The nanobody in this example covered a mostly helical patch on a bacterial aspartate/glutamate racemase family protein. Lysine and arginine side chains flanked an aspartate there, next to a strip of nonpolar residues that continued into a loop.

Target sequence: MLISGLNKKARSITKVGLLGTKFTMEQDFYKKRLLVEHNIETIIPEPDDIDTIHKIIFKELVFGTIKEESKKAYLRIIDKLMIRGAQGVILGCTEIPLLINEENCMVPVFDTTYLHEEQAVKLALK

Starting nanobody sequence: QVQLVESGGGLVQAGGSLKVSCAASGRTLSDYNMAWFRQAPGKEREFVSGIYVDGYPLYADSVKGRFTISRDNTKNTVSLQMDSLKPEDTAVYYCAAIDPKIFGIPIAEFYDYWGQGTQVTVSS

Folding the sequences together gives this model.
């Protein structure tokens, strides 16, 4: 489902970055499923960057606060993931799209909710 | 418009050091995110190192710890100090500049301005 969306939008994706809460980024369940069932490696930011992402979610995004400095911090973290071979990023938290989306981020972004709904629609229309 | 010129390439023995520099004409480099890319014969161009307008550096894993990127605002240059050089570092090194509003520093396709390159050759 998520894998189908990734493959259709960017053929031959084999590595993605994961952004979310600290709990989400450190959880092995989704990473193991993507790797074992679909041959997609998932990487997460370095520990200090994980803390930055998590703090911005809970201090800013859950209150609807959008700061340019926080957007820049996220985009730099995404650059670091791209250096490590990520071909796009999964937004594993519903608050992150308030800050980062396909309109302001030039690398592919995949919202788990968006990809699930869009994939179902695409399959129905075939 | 920015014109970029690399210099400092040459031949060096493995284990040696070399510094390549990138100078701009007509514009200040301090207003751009800057990067070095390299291309060896028969290979795709690859990211080597970048530096944001505020001086925060990025490095490809293959050069981290050996290469140091820096800015010199008084000379309007960006430099790459390359230490502990290996034959695998042999390539044409390109300087590139991108609008700081555009993120994706490791992605060559996002860059608007490119130098013509300088050859670095590391003999074994």
């Amino acid at each position: 489902m998520l894998i189908s969306g990734l493959n259709k939008k960017a053929r031959s994706i084999t590595k993605v970055g994961l952004l979310g809460t600290k709990f989400t980024m450190e959880q092995d369940f989704y990473k193991k499923r993507l790797l074992v069932e679909h041959n997609i490696e998932t990487i997460i930011p370095e520990p200090d960057d994980i803390d930055t992402i998590h703090k911005i979610i809970f201090k800013e995004l859950v209150f609807g606060t959008i700061k340019e400095e926080s957007k820049k911090a996220y985009l730099r973290i995404i650059d670091k993931l791209m250096i490590r071979g990520a071909q796009g990023v999964i937004l594993g938290c519903t608050e992150i799209p308030l800050l980062i989306n396909e309109e302001n981020c030039m690398v592919p972004v995949f919202d788990t909710t968006y990809l699930h709904e869009e994939q179902a629609v695409k399959l129905a229309l075939k | 418009q920015v014109q970029l010129v690399e210099s400092g390439g040459g031949l060096v023995q493995a284990g040696g050091s070399l510094k390549v520099s990138c100078a701009a004409s007509g514009r200040t480099l301090s207003d751009y995110n800057m990067a070095w890319f390299r291309q060896a014969p028969g290979k795709e161009r690859e990211f080597v190192s970048g530096i944001y307008v505020d001086g925060y550096p990025l490095y490809a894993d293959s050069v981290k710890g050996r290469f140091t990127i820096s800015r010199d605002n008084t000379k309007n240059t960006v430099s790459l100090q390359m230490d502990s050089l290996k034959p695998e570092d042999t390539a044409v090194y390109y300087c590139a500049a991108i609008d700081p509003k555009i993120f994706g520093i490791p992605i060559a396709e996002f860059y608007d301005y490119w130098g013509q390159g300088t050859q670095v050759t590391v003999s074994s």

All complexes were modelled by computer, so the structures and binding outcomes are predictions rather than measurements. Residues are numbered sequentially along each chain, not by an antibody scheme.

In the binder's CDR2 loop, Y52, D54, Y56 and L58 spanned target R76, D79, K80 and I83, with framework residue F47 also resting on I83. CDR3 stretched from target K72 to M106 and hydrogen bonded to D79 through its backbone. This design was the first reference, meaning the best design so far, from which each new variant was made.

The first variant combined P106W and F110V in CDR3, and it scored far below the reference. P106 had rested on target D79 and I83, and F110 on target M106. The variant could not be placed reliably on the target. Tryptophan may have crowded the helix, or valine may have been too short to reach the loop.

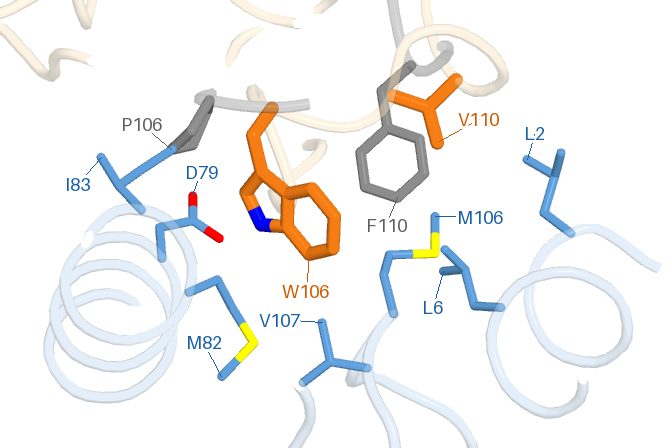
P106W and F110V near target D79, I83 and M106, with old side chains gray, new ones orange and target residues blue. Throughout, dashed lines are the polar contacts of just the one model drawn; only those that persist from model to model count as bonds in the text.

With D54I and Y59L in CDR2, computed binding went down sharply. D54 had formed a salt bridge with target R76, whereas Y59 only grazed target I83. No dependable complex emerged, but isoleucine cannot pair with arginine, which makes the lost charge a plausible cause.

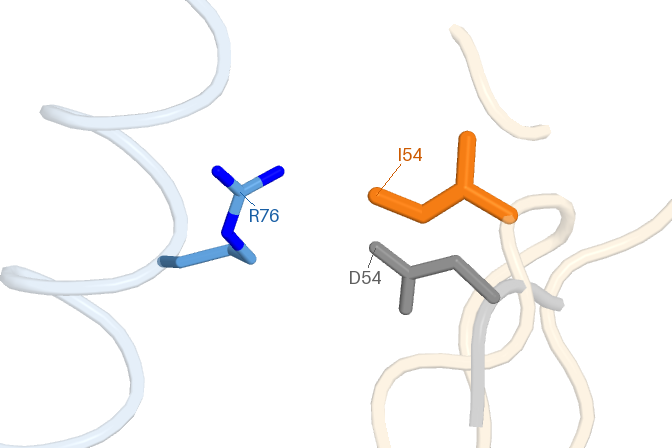
D54I beside target R76.

Pairing Y52F in CDR2 with P106G in CDR3 was predicted to be very harmful. Phenylalanine lacks the hydroxyl that let Y52 hydrogen bond to target D79, and glycine replaces a rigid packing ring with a flexible link. Either loss could have mattered, and the binding geometry was left uncertain.

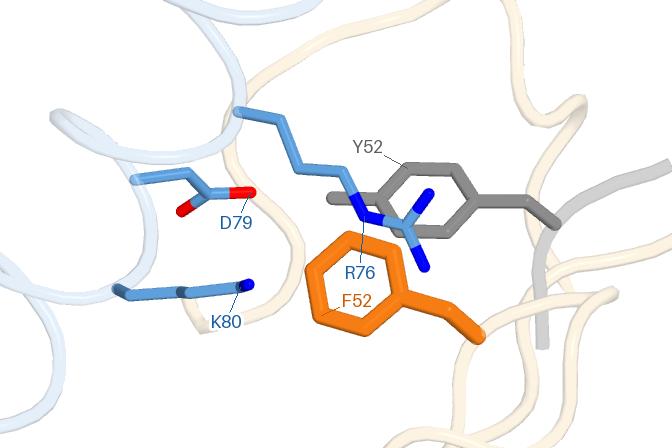
Y52F among target R76, D79 and K80.

The CDR2 changes Y56K and L58Q made the modelled interface deteriorate greatly. Y56 had lain against target K80 and hydrogen bonded to it, but the new lysine sat near target R76, where repulsion was likely. Q58 kept the leucine's contact with target I83 and lost K80. Extra packing by CDR3 did not compensate.

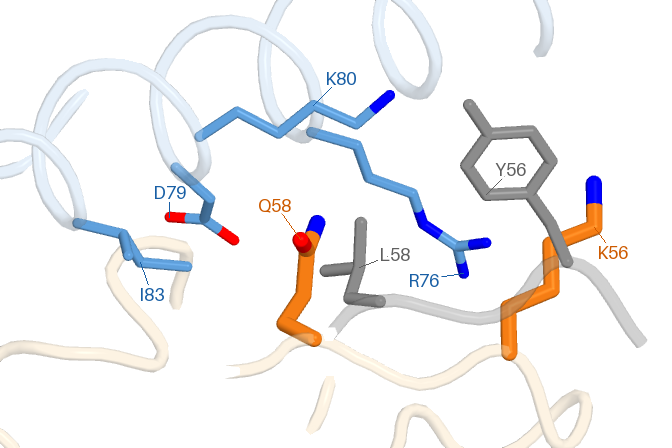
Y56K and L58Q with target R76, K80 and I83.

When D54N was made alone, predicted affinity fell steeply. Asparagine is about the size of aspartate but neutral, and the salt bridge to target R76 dwindled to a glancing contact. The binder also shifted, and its F103 left target K72. This single change suggested that position 54 needed its negative charge.

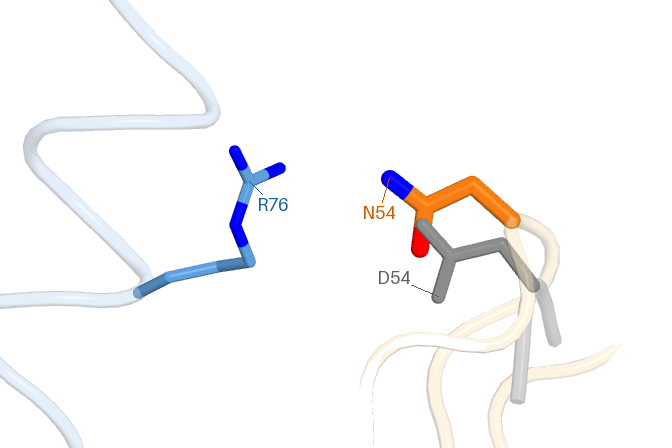
D54N next to target R76.

A variant carrying F103N and P106R in CDR3 scored far below the reference. The F103 ring had lain across target L75 and the long side chains of K72 and R76, a surface that small, polar asparagine would probably cover poorly. Arginine also brought positive charge toward an already basic helix. No trustworthy arrangement was available to test either explanation.

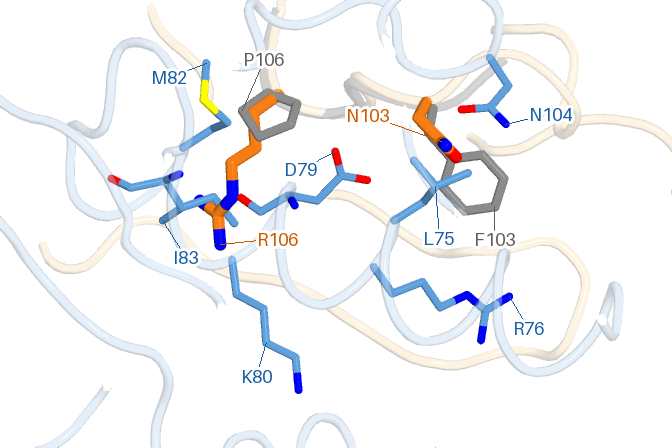
F103N and P106R, overlaid on the earlier pose, near target L75, R76, D79 and I83.

Computed binding also went far down with G104K and P106W in CDR3. The G104 backbone had hydrogen bonded to target D79, with P106 packed alongside. The variant found no convincing placement, perhaps because two large side chains could not fit where the loop ran so close to the helix.

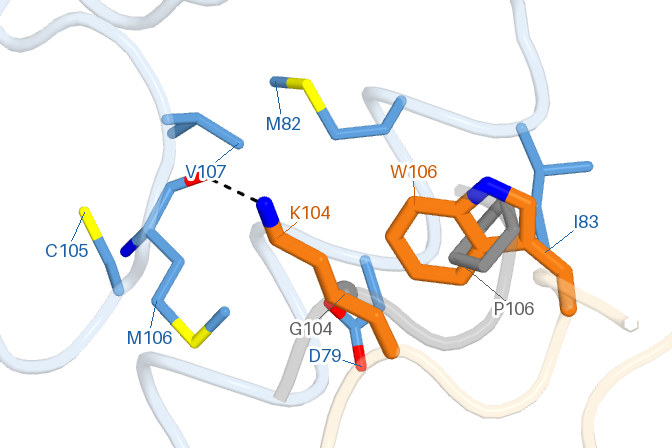
G104K and P106W near target D79, M82, I83 and M106.

With F103Y and I107L in CDR3, the modelled interface improved. Y103 packed against target L75, though no longer against K72 or R76, and L107 kept the isoleucine's contact with target M82. Binder I105 gained packing on target D79. Both changes preserved the general character of the side chain, but these contacts did not clearly explain the gain. The variant became the reference.

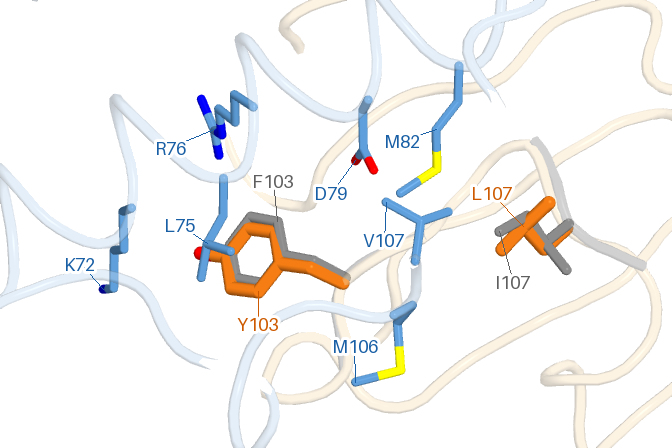
F103Y and I107L with target K72, L75, R76 and M82.

Y56L in CDR2, together with P106Y in CDR3, was predicted to be strongly harmful. L56 gave up the hydrogen bond and packing with target K80 and merely brushed R76. Y106 touched the same target residues as the proline had in this reference, D79, M82 and I83. However, binder I105 lost its backbone bond to D79 and binder L107 left M82, suggesting that the larger ring displaced its neighbors.

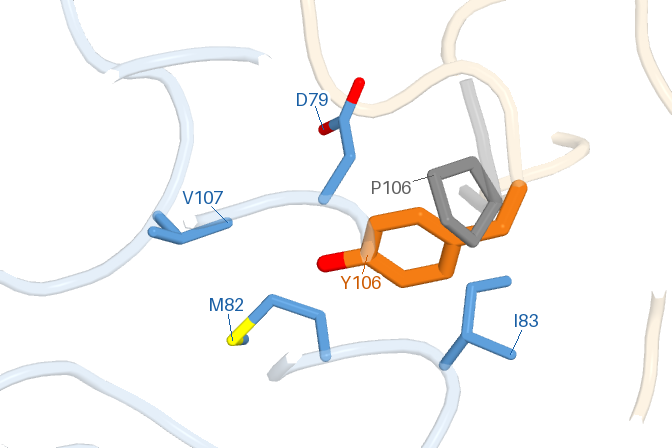
P106Y against target D79, M82 and I83.

After D54E in CDR2 and I105L in CDR3, predicted affinity rose. Glutamate carries the same charge on a longer arm, and it formed salt bridges with both K72 and R76 of the target. L105 retained the backbone bond to target D79 without the isoleucine's packing, while binder Y56 lost its hold on target K80. The added salt bridge may explain the rise, although neither change was tested alone. Both were carried into the new reference.

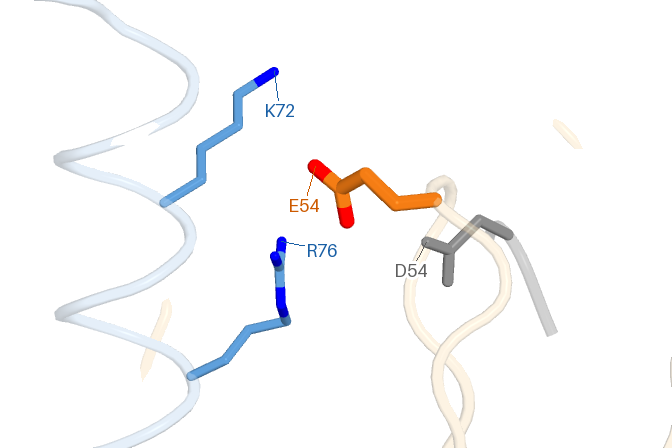
D54E with target K72 and R76.

Combining Y56R in CDR2 with G104Y in CDR3 sent computed binding down a long way. Y56 had by now settled against target R76, where an arginine would face a like charge. Tyrosine at 104 added bulk at the point where the backbone met target D79. Both remain possible causes, since the complex could not be modelled with confidence.

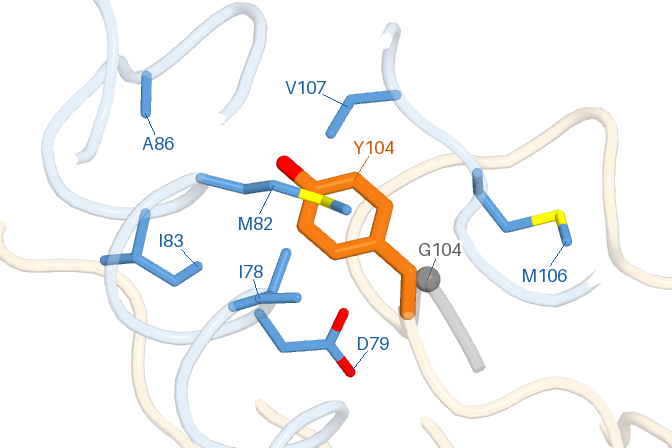
G104Y, overlaid on the earlier pose, near target D79, M82 and M106.

The reversion Y103F scored below the reference. In this background either ring packed against target K72, L75 and R76, so the contacts did not account for the difference. The comparison nevertheless isolated the hydroxyl, which may suit a surface bordered by charged groups, and tyrosine stayed.

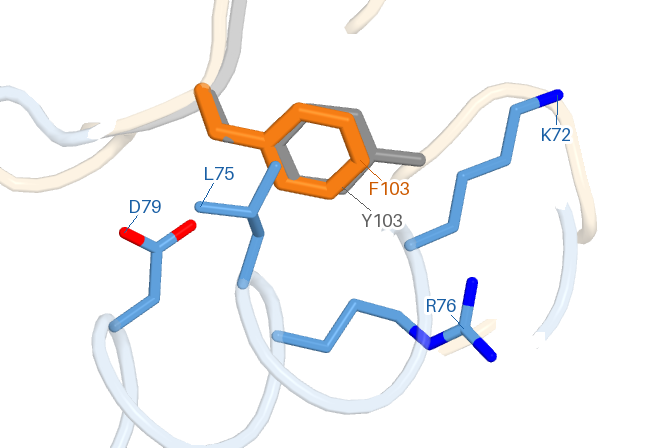
Y103F beside target K72, L75 and R76.

The single CDR3 change G104S was predicted to be helpful. Glycine had offered only its backbone to target D79, whereas serine hydrogen bonded to D79 and also packed against target M106. Binder I102 reached M106 too, and Y103 gained a hydrogen bond to target R76, although E54 lost its salt bridge to that arginine. A small polar side chain apparently fitted this close approach, and the variant became the reference.

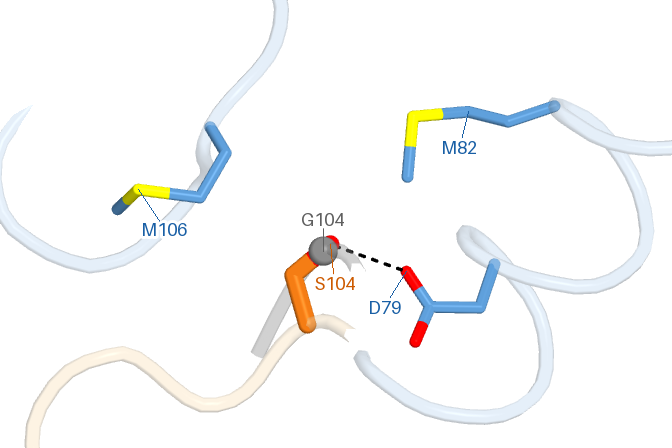
G104S among target D79, M82 and M106.

Predicted affinity fell with Y56M and L58F in CDR2. Position 56 still lay against target R76, and position 58 against target D79, K80 and I83. The unchanged partners left the decline unexplained, though the new shapes may have fitted less well.

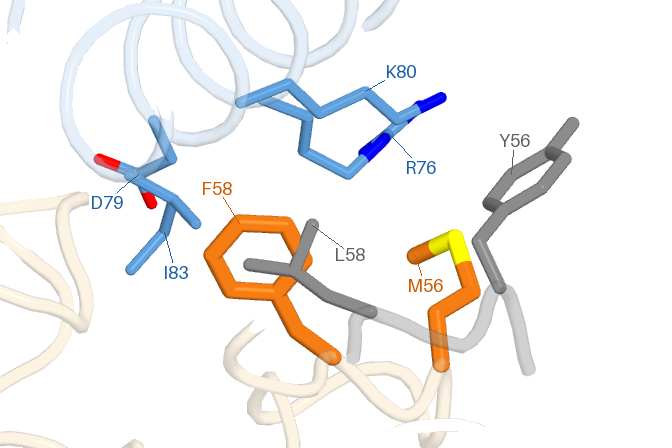
Y56M and L58F facing target R76, D79, K80 and I83.

When L105R and L107F were introduced into CDR3, the modelled interface deteriorated severely. R105 touched target D79 but lacked the backbone bond, and F107 found no stable partner where leucine had met target M82 and M106. Binder Y103 and S104 lost their hydrogen bonds as well, suggesting that the loop had been unseated. In CDR2, E54 switched from target K72 to R76 and Y56 regained its bond to target K80, without making up the loss.

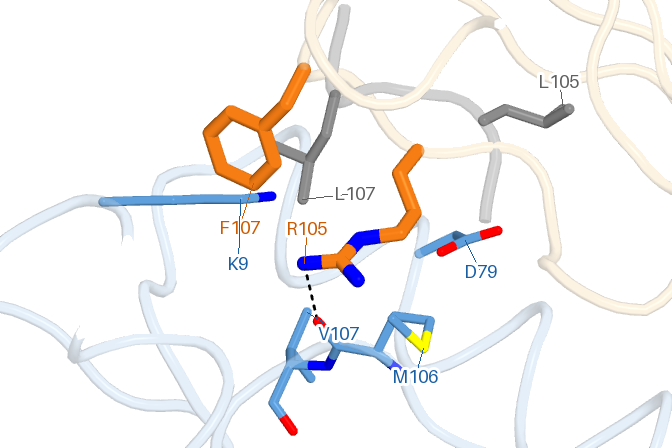
L105R and L107F near target D79, M106 and V107, with the old binder overlaid on the new pose.

The CDR3 pair I102L and Y103S scored far below the reference. L102 scarcely reached target M106, on which isoleucine had packed. S103 kept target L75 but lost K72 and R76, including the hydrogen bond. Binder L58 and S104 also lost interactions with target D79, and L107 with target M106. Removing the broad ring probably loosened the interface, though I102L may have contributed.

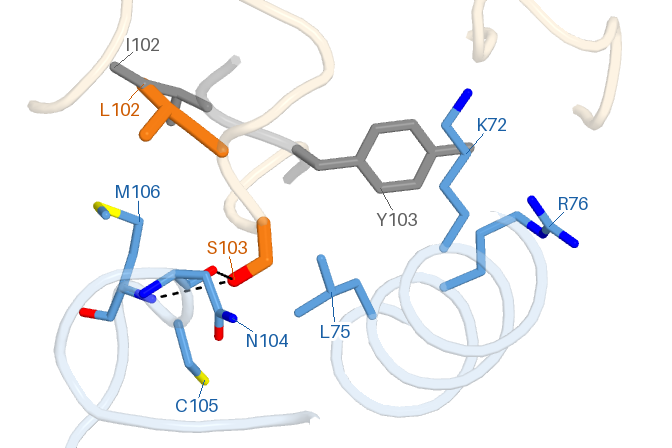
I102L and Y103S with target K72, L75, R76 and M106.

The best design therefore carried D54E, F103Y, G104S, I105L and I107L. It scored far above the starting nanobody, and its interface was modelled with confidence.

Final nanobody sequence: QVQLVESGGGLVQAGGSLKVSCAASGRTLSDYNMAWFRQAPGKEREFVSGIYVEGYPLYADSVKGRFTISRDNTKNTVSLQMDSLKPEDTAVYYCAAIDPKIYSLPLAEFYDYWGQGTQVTVSS

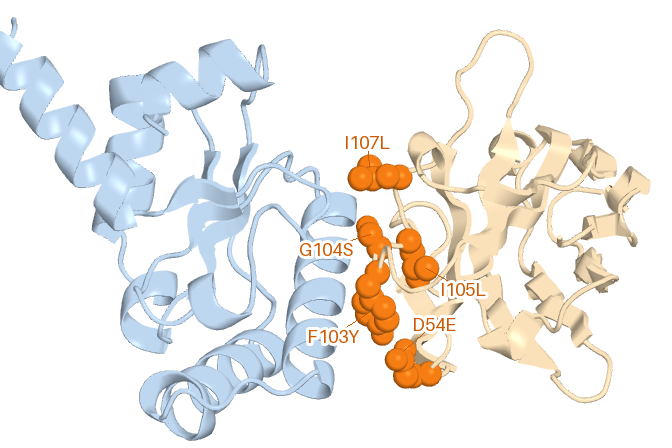
The whole final complex, with the target pale blue, the binder pale orange and the side chains that differ from the start as orange spheres.

Against this target, the predictions favored a binder that surrounded target D79 with hydrogen bonds, supplied by Y52, a small polar S104 and the backbone of L105. Near target K72 and R76, they favored an acidic residue at binder position 54, glutamate in the best design, and an aromatic ring at 103, with tyrosine ahead of phenylalanine. The nonpolar strip of target M82, I83 and M106 was matched by hydrophobic binder residues F47, L58, I102, P106, L107 and F110.

The clearest thing to avoid was neutralizing position 54. The predictions also disfavored variants with positive charge at 56, bulky residues at 104, small polar residues at 103, arginine at 105 with phenylalanine at 107, or any tested replacement of P106. Those changes all came in pairs, so their individual costs remained uncertain.